Q: What surface does this nanobody cover on its target, an integral membrane protein from Streptococcus, possibly just one domain of it?
Target: MSQIDLQKLTKKNQEFIHIATQQFLKDGKTDAEIKAVFEEVLPKILEEQAKGTTARSLYGAPTHWAHSFTVKEQYEKSIQKKMMIQNS
Starting nanobody: QVQLVESGGGLVQAGGSLRLSCTASGRTVSDYTIAWFRQAPGKERDRVSAIDGRGGDTWYHDSVKGRFTISRDNAKNTVYLQMNSLKPEDTAVYYCAAADPSLGIYNVFFEYWGQGTQVTVSS

The two are predicted to dock like this:
Amino acid sequence: MSQIDLQKLTKKNQEFIHIATQQFLKDGKTDAEIKAVFEEVLPKILEEQAKGTTARSLYGAPTHWAHSFTVKEQYEKSIQKKMMIQNS
Amino acid sequence: QVQLVESGGGLVQAGGSLRLSCTASGRTVSDYTIAWFRQAPGKERDRVSAIDGRGGDTWYHDSVKGRFTISRDNAKNTVYLQMNSLKPEDTAVYYCAAADPSLGIYNVFFEYWGQGTQVTVSS
């Protein structure tokens, strides 16, 4: 299977992904960036759903989880800028 | 096996209007999410607008809200993007894309892509 089979996802996991994607778009992520995140995590989500575990149990609230990618990026950029200023 | 064909691009002065069309052929995709993307030179493709297959939900990038309107005519297997009050910043190649309905307008797994139509907005 060359692509992730979205139809295998439970309704709860589809809702998680839907809400997370809405938050990623609100944060200014491109569809390609969002797809890359999901390609990384969806195999784990599918594995755990077979055991009865939801994506929400794994990662918490979808809006908070999605937004955390932006918070991490902003923090890392601020550290890099701070380092450059210290070296000037 | 779906082919998407964009049309309606061209050169227009700032403040002008264009209507893009995205027509699907081969298999009917009337329940699919259709989205418009644009790509300016040296930039990533950005989602501009999306519409679900049942016509209930639409999505717009903040930079185009109030200026662009997406609509769908399933009888013609066509999605339109009406672009009003165009700005030089809207200059890009515009692509339409189709994704199955599983995640509605928030599906990012687009199966089919058009070849694009150039929109150039002169100041």

A: A largely helical face, where the target's Leu6, Ile17, Leu25, Ile34 and Phe38 lie among polar residues such as Gln14, His18 and Asp31. The nanobody meets it mainly through CDR3, while its framework Arg47 forms a salt bridge with the target's Asp31. Numbering is sequential along each chain. All structures and binding effects here are computed, not measured.

Q: Each round mutates the best nanobody so far, the parent sequence. Is p.Phe109Met, in CDR3, tolerated without loss of affinity?

A: No, predicted affinity falls sharply. Phe109 rests against the target's Ile4, Leu6, Lys35, Phe38 and Leu42, whereas the methionine variant has no reliable modelled pose. A flexible chain probably cannot replace a broad, rigid ring on this greasy patch.

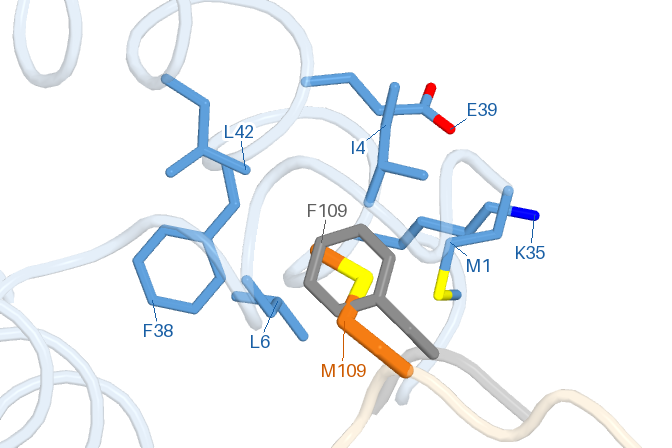
p.Phe109Met near the target's Leu6, Lys35 and Phe38, with the old side chain gray, the new one orange and target residues blue. Only one of the repeated predictions is pictured each time, with dashes for its possible hydrogen bonds; the text goes by what most predictions agree on, which may be fewer bonds.

Q: Suppose someone swapped in p.Asp100Gln and p.Phe110Val, both in CDR3. Would that be an upgrade for binding?

A: No, a large predicted downgrade. Gln100 only grazes the target's Gln7, as aspartate does. Val110 loses phenylalanine's faint touch on the target's Asp31, and the nanobody's Trp59, in CDR2, leaves the target's Leu25. Lost bulk may loosen the fit, but neither mutation is tested alone.

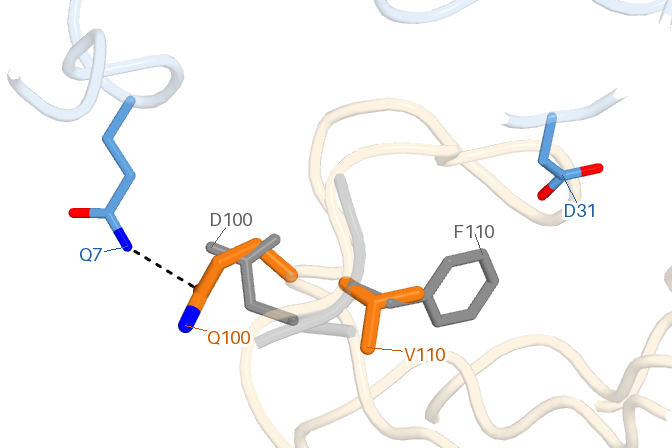
p.Asp100Gln and p.Phe110Val with the target's Gln7 and Asp31.

Q: Is a variant with p.Tyr106Thr and p.Val108Thr likely to gain or lose affinity?

A: It is predicted to lose a great deal. In the parent's CDR3, Tyr106 lies along the target's His18, Thr21, Gln22 and Leu25, and Val108 sits against Asp31, Ile34 and Lys35. The variant cannot be placed with confidence. Removing a ring and adding polarity beside Ile34 could each contribute.

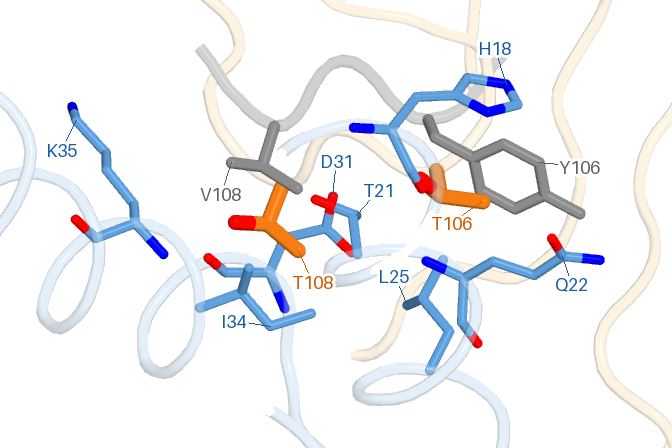
p.Tyr106Thr and p.Val108Thr laid onto the parent's pose, near the target's His18, Leu25 and Ile34.

Q: Does affinity survive p.Leu103Ile in CDR3?

A: No, the predicted loss is large. Leucine reaches the target's Leu6, Gln14 and Ile17, but isoleucine keeps only Leu6. A new backbone hydrogen bond between the nanobody's Phe109 and the target's Gln3 does not compensate. Isoleucine is just as greasy but branches closer to the backbone, so shape seems to matter.

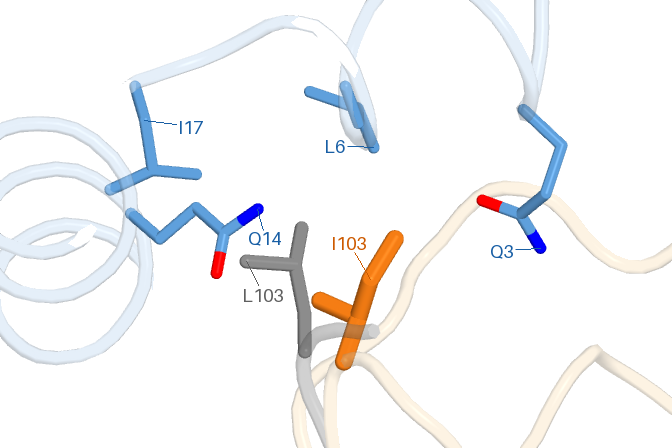
p.Leu103Ile with the target's Gln3, Leu6, Gln14 and Ile17.

Q: Would p.Leu103Ser be an upgrade?

A: No, a steep downgrade in predicted binding, with no dependable pose. Small, polar serine presumably cannot span the target's Leu6, Gln14 and Ile17. Like isoleucine, it lacks leucine's forked tip.

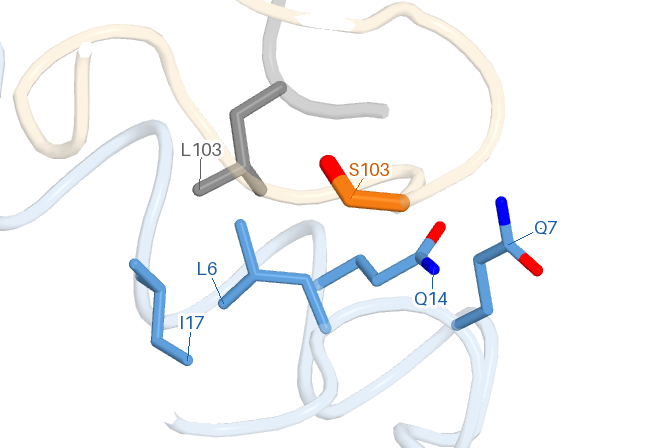
p.Leu103Ser laid onto the parent's pose, near the target's Leu6, Gln14 and Ile17.

Q: Assess p.Asp100Gly with p.Tyr106Gln: a gain or a loss?

A: A heavy loss is expected, and the pose becomes uncertain. Asp100 has only a slight contact with the target's Gln7 to give up, while Tyr106 covers the stretch from His18 to Leu25. That makes the missing ring a suspect, though glycine could also slacken the loop.

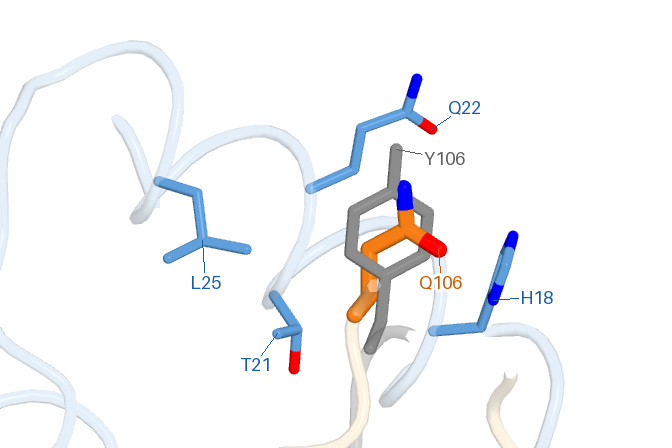
p.Tyr106Gln, one mutation of the pair, with the target's His18, Thr21, Gln22 and Leu25.

Q: Are p.Leu103Ile and p.Val108Ile tolerated together?

A: No, computed affinity drops steeply, and no convincing pose emerges. Ile108 adds bulk where valine meets the target's Asp31, Ile34 and Lys35. Since Ile103 fares badly alone, this round says little about Ile108 beyond its failure to rescue the variant.

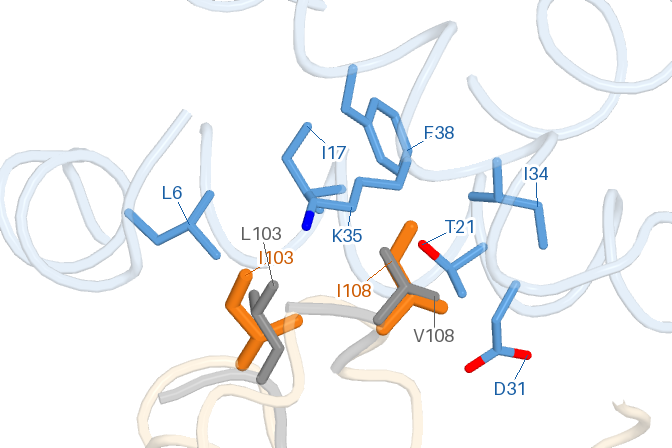
p.Leu103Ile and p.Val108Ile near the target's Leu6, Ile17, Ile34 and Phe38.

Q: Suppose p.Asn107Val went into CDR3. Would binding improve?

A: No, it is predicted to be much weaker, with no trustworthy pose. Asn107 only brushes the target's Leu6 and Asp31, so its contacts do not explain this. It may help shape the loop, since asparagine allows backbone turns that valine resists.

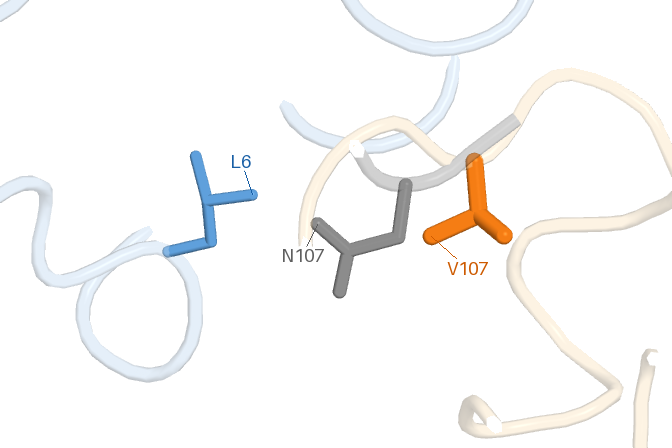
p.Asn107Val beside the target's Leu6.

Q: Which way is affinity likely to move with p.Thr33Asn in CDR1 and p.Asp100Glu in CDR3?

A: Far down, by prediction. Neither threonine nor asparagine at the nanobody's position 33 holds a lasting contact, and Glu100 skims the target's Gln7 just as aspartate does. The contacts offer no explanation, and the two effects cannot be separated.

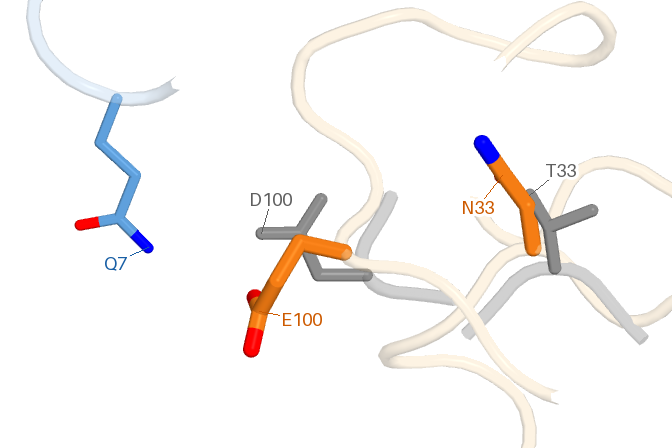
p.Thr33Asn and p.Asp100Glu with the target's Gln7.

Q: Is p.Val108Pro tolerated without loss of affinity?

A: Yes, predicted affinity is about unchanged, though without a gain the parent sequence stays. Proline trades valine's contacts with the target's Asp31, Ile34 and Lys35 for Ile17, Thr21 and Phe38. Backbone hydrogen bonds also appear, linking the nanobody's Arg47 to the target's Asp31 and its Leu103 to the target's His18. A compact nonpolar ring seems to find a different but comparable fit.

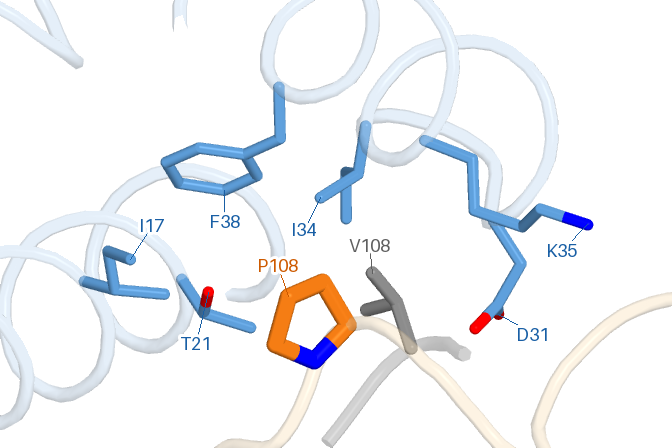
p.Val108Pro among the target's Ile17, Thr21, Asp31, Ile34, Lys35 and Phe38.

Q: Would swapping in p.Tyr106Leu and p.Phe109Leu be an upgrade?

A: No, a major predicted downgrade that leaves the pose unresolved. Leucine keeps both positions hydrophobic, but takes away the flat rings lying against the target's His18 and Phe38, respectively. Greasiness alone appears insufficient at one or both sites.

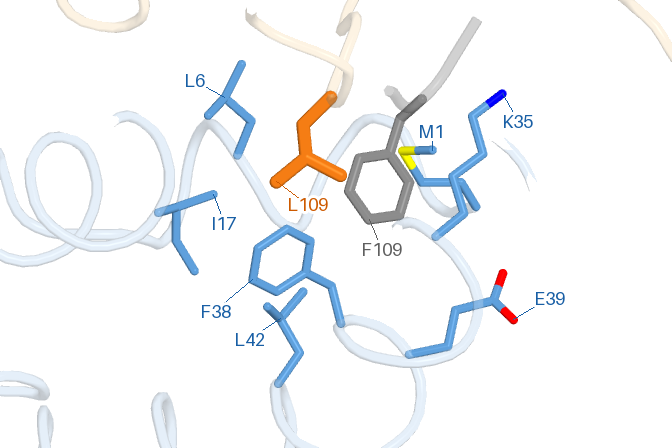
p.Phe109Leu, one mutation of the pair, near the target's Leu6, Lys35, Phe38 and Leu42.

Q: Assess whether p.Val108Thr on its own is likely to gain or lose affinity.

A: It is likely to lose much of its predicted affinity, and it has no settled pose. Threonine has nearly valine's shape, with a hydroxyl replacing a methyl. Burying that hydroxyl near the target's Ile34 is probably costly, which fits nonpolar proline being accepted.

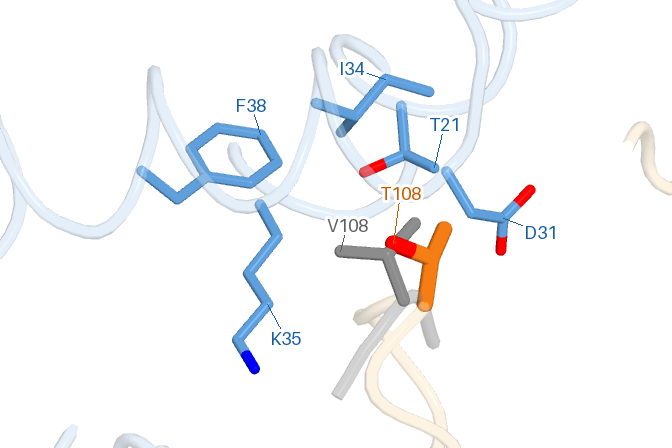
p.Val108Thr with the target's Thr21, Asp31, Ile34, Lys35 and Phe38.

Q: Is p.Phe110Trp tolerated?

A: Yes, and predicted affinity even improves, so this variant becomes the parent sequence. Where phenylalanine hardly reaches the target's Asp31, tryptophan presses against it and forms a hydrogen bond, plausibly through the ring NH that phenylalanine and valine lack. The nanobody's Asp100 also gains a hydrogen bond to the target's Gln7, and its Val108 now reaches the target's Phe38.

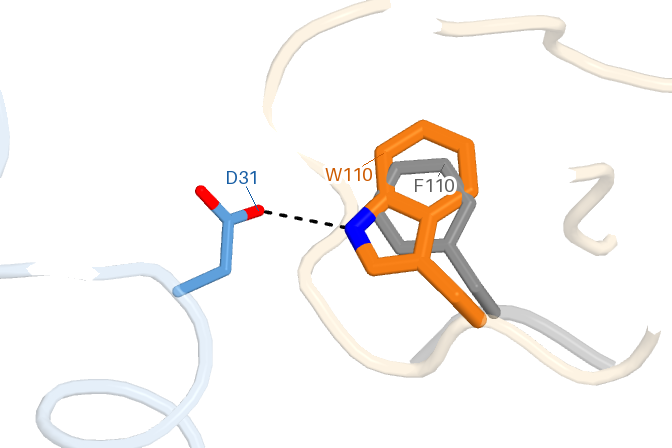
p.Phe110Trp beside the target's Asp31.

Q: Suppose someone added p.Tyr106Lys to that parent. An upgrade?

A: No, modelled binding is far weaker and the pose is unreliable. This time Tyr106 changes alone. Lysine offers a thin, charged chain where the ring covers the target's His18, Thr21, Gln22 and Leu25. A need for a broad aromatic face would also fit the earlier pairs containing threonine, glutamine or leucine here.

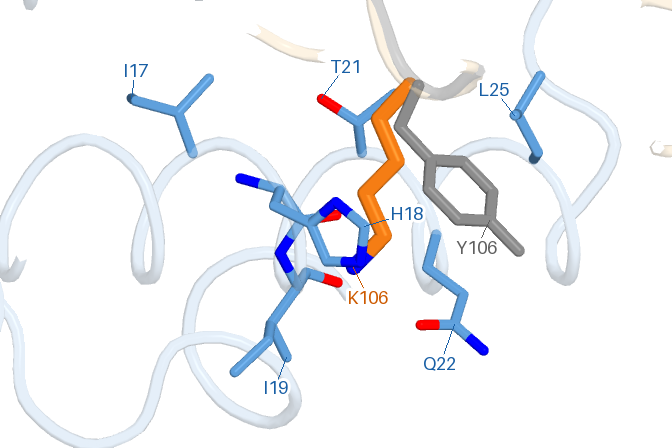
p.Tyr106Lys laid onto the parent's pose, near the target's His18, Thr21, Gln22 and Leu25.

Q: Are p.Asp100Thr and p.Ser102Leu, both in CDR3, likely to gain or lose affinity?

A: A gain is predicted, and both join Trp110 in the parent sequence. In the outgoing parent, Ser102 only skims the target's Leu6 and Gln14, whereas leucine nestles against Leu6, Gln7 and Gln14. Thr100 hydrogen bonds to the target's Gln3 in place of aspartate's bond to Gln7, and the nanobody's Arg47 regains contact with the target's Leu25. Added nonpolar packing is a plausible cause, but neither mutation can claim the credit alone.

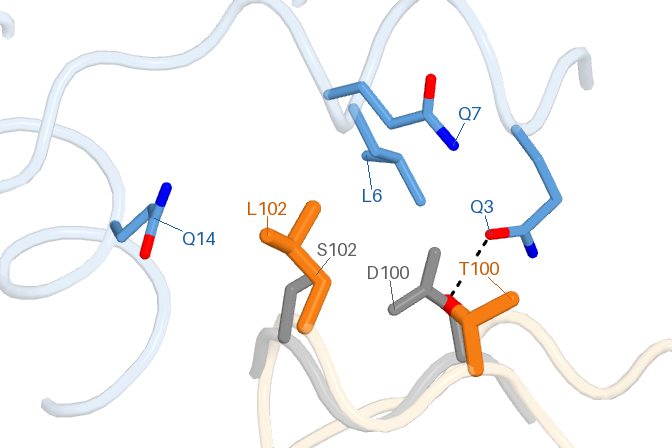
p.Asp100Thr and p.Ser102Leu with the target's Gln3, Leu6, Gln7 and Gln14.

Q: Is p.Val108Ala tolerated without loss of affinity?

A: No, predicted affinity falls a long way, and valine stays. Alanine still touches the target's Asp31, Ile34 and Lys35 but no longer reaches Phe38. A new backbone hydrogen bond between the nanobody's Leu103 and the target's His18 does not offset that. Alanine probably underfills a space that valine, or proline in the earlier parent, can occupy.

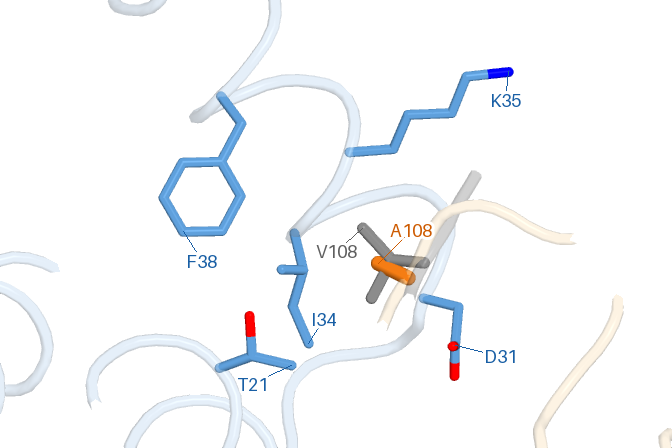
p.Val108Ala with the target's Thr21, Asp31, Ile34, Lys35 and Phe38.

Q: Which design comes out best overall?

A: The one carrying p.Asp100Thr, p.Ser102Leu and p.Phe110Trp. It is predicted to bind far better than the starting nanobody, with a confidently modelled interface.
Final nanobody: QVQLVESGGGLVQAGGSLRLSCTASGRTVSDYTIAWFRQAPGKERDRVSAIDGRGGDTWYHDSVKGRFTISRDNAKNTVYLQMNSLKPEDTAVYYCAAATPLLGIYNVFWEYWGQGTQVTVSS

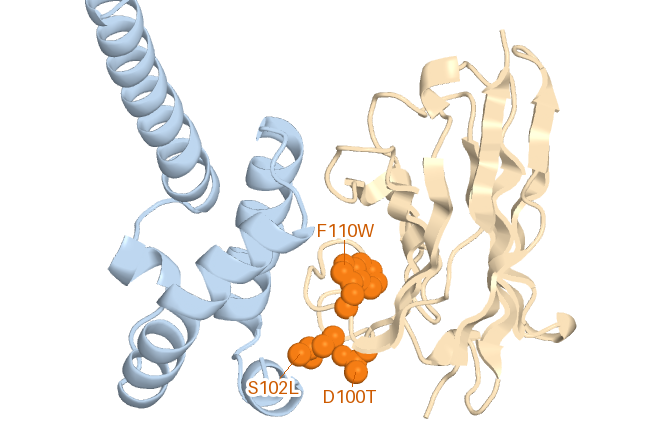
The whole final complex, with the target pale blue, the nanobody pale orange and the side chains that differ from the start as orange spheres.

Q: What does this target want from a binder?

A: The predictions favor a closely fitted CDR3 with aromatic anchors: Tyr106 along the target's His18 to Leu25, hydrogen bonding to Gln22, and Phe109 against Leu6, Lys35 and Phe38. Between them, position 108 suits a compact nonpolar side chain, valine or possibly proline. Leucine is preferred at 103, although in the final model its packing narrows to the target's Gln14.

At 110 they favor a large ring that can donate a hydrogen bond to the target's Asp31, which also keeps its salt bridge with the nanobody's Arg47. Thr100 and Leu102 are favored as a pair, supplying a hydrogen bond to the target's Gln3 and packing around Leu6.

They argue against removing the rings at 106 and 109, making 108 polar or too small, and putting isoleucine or serine at 103. Sparse contact is also no guarantee that a position is free to change, as the large predicted cost of replacing Asn107 with valine shows.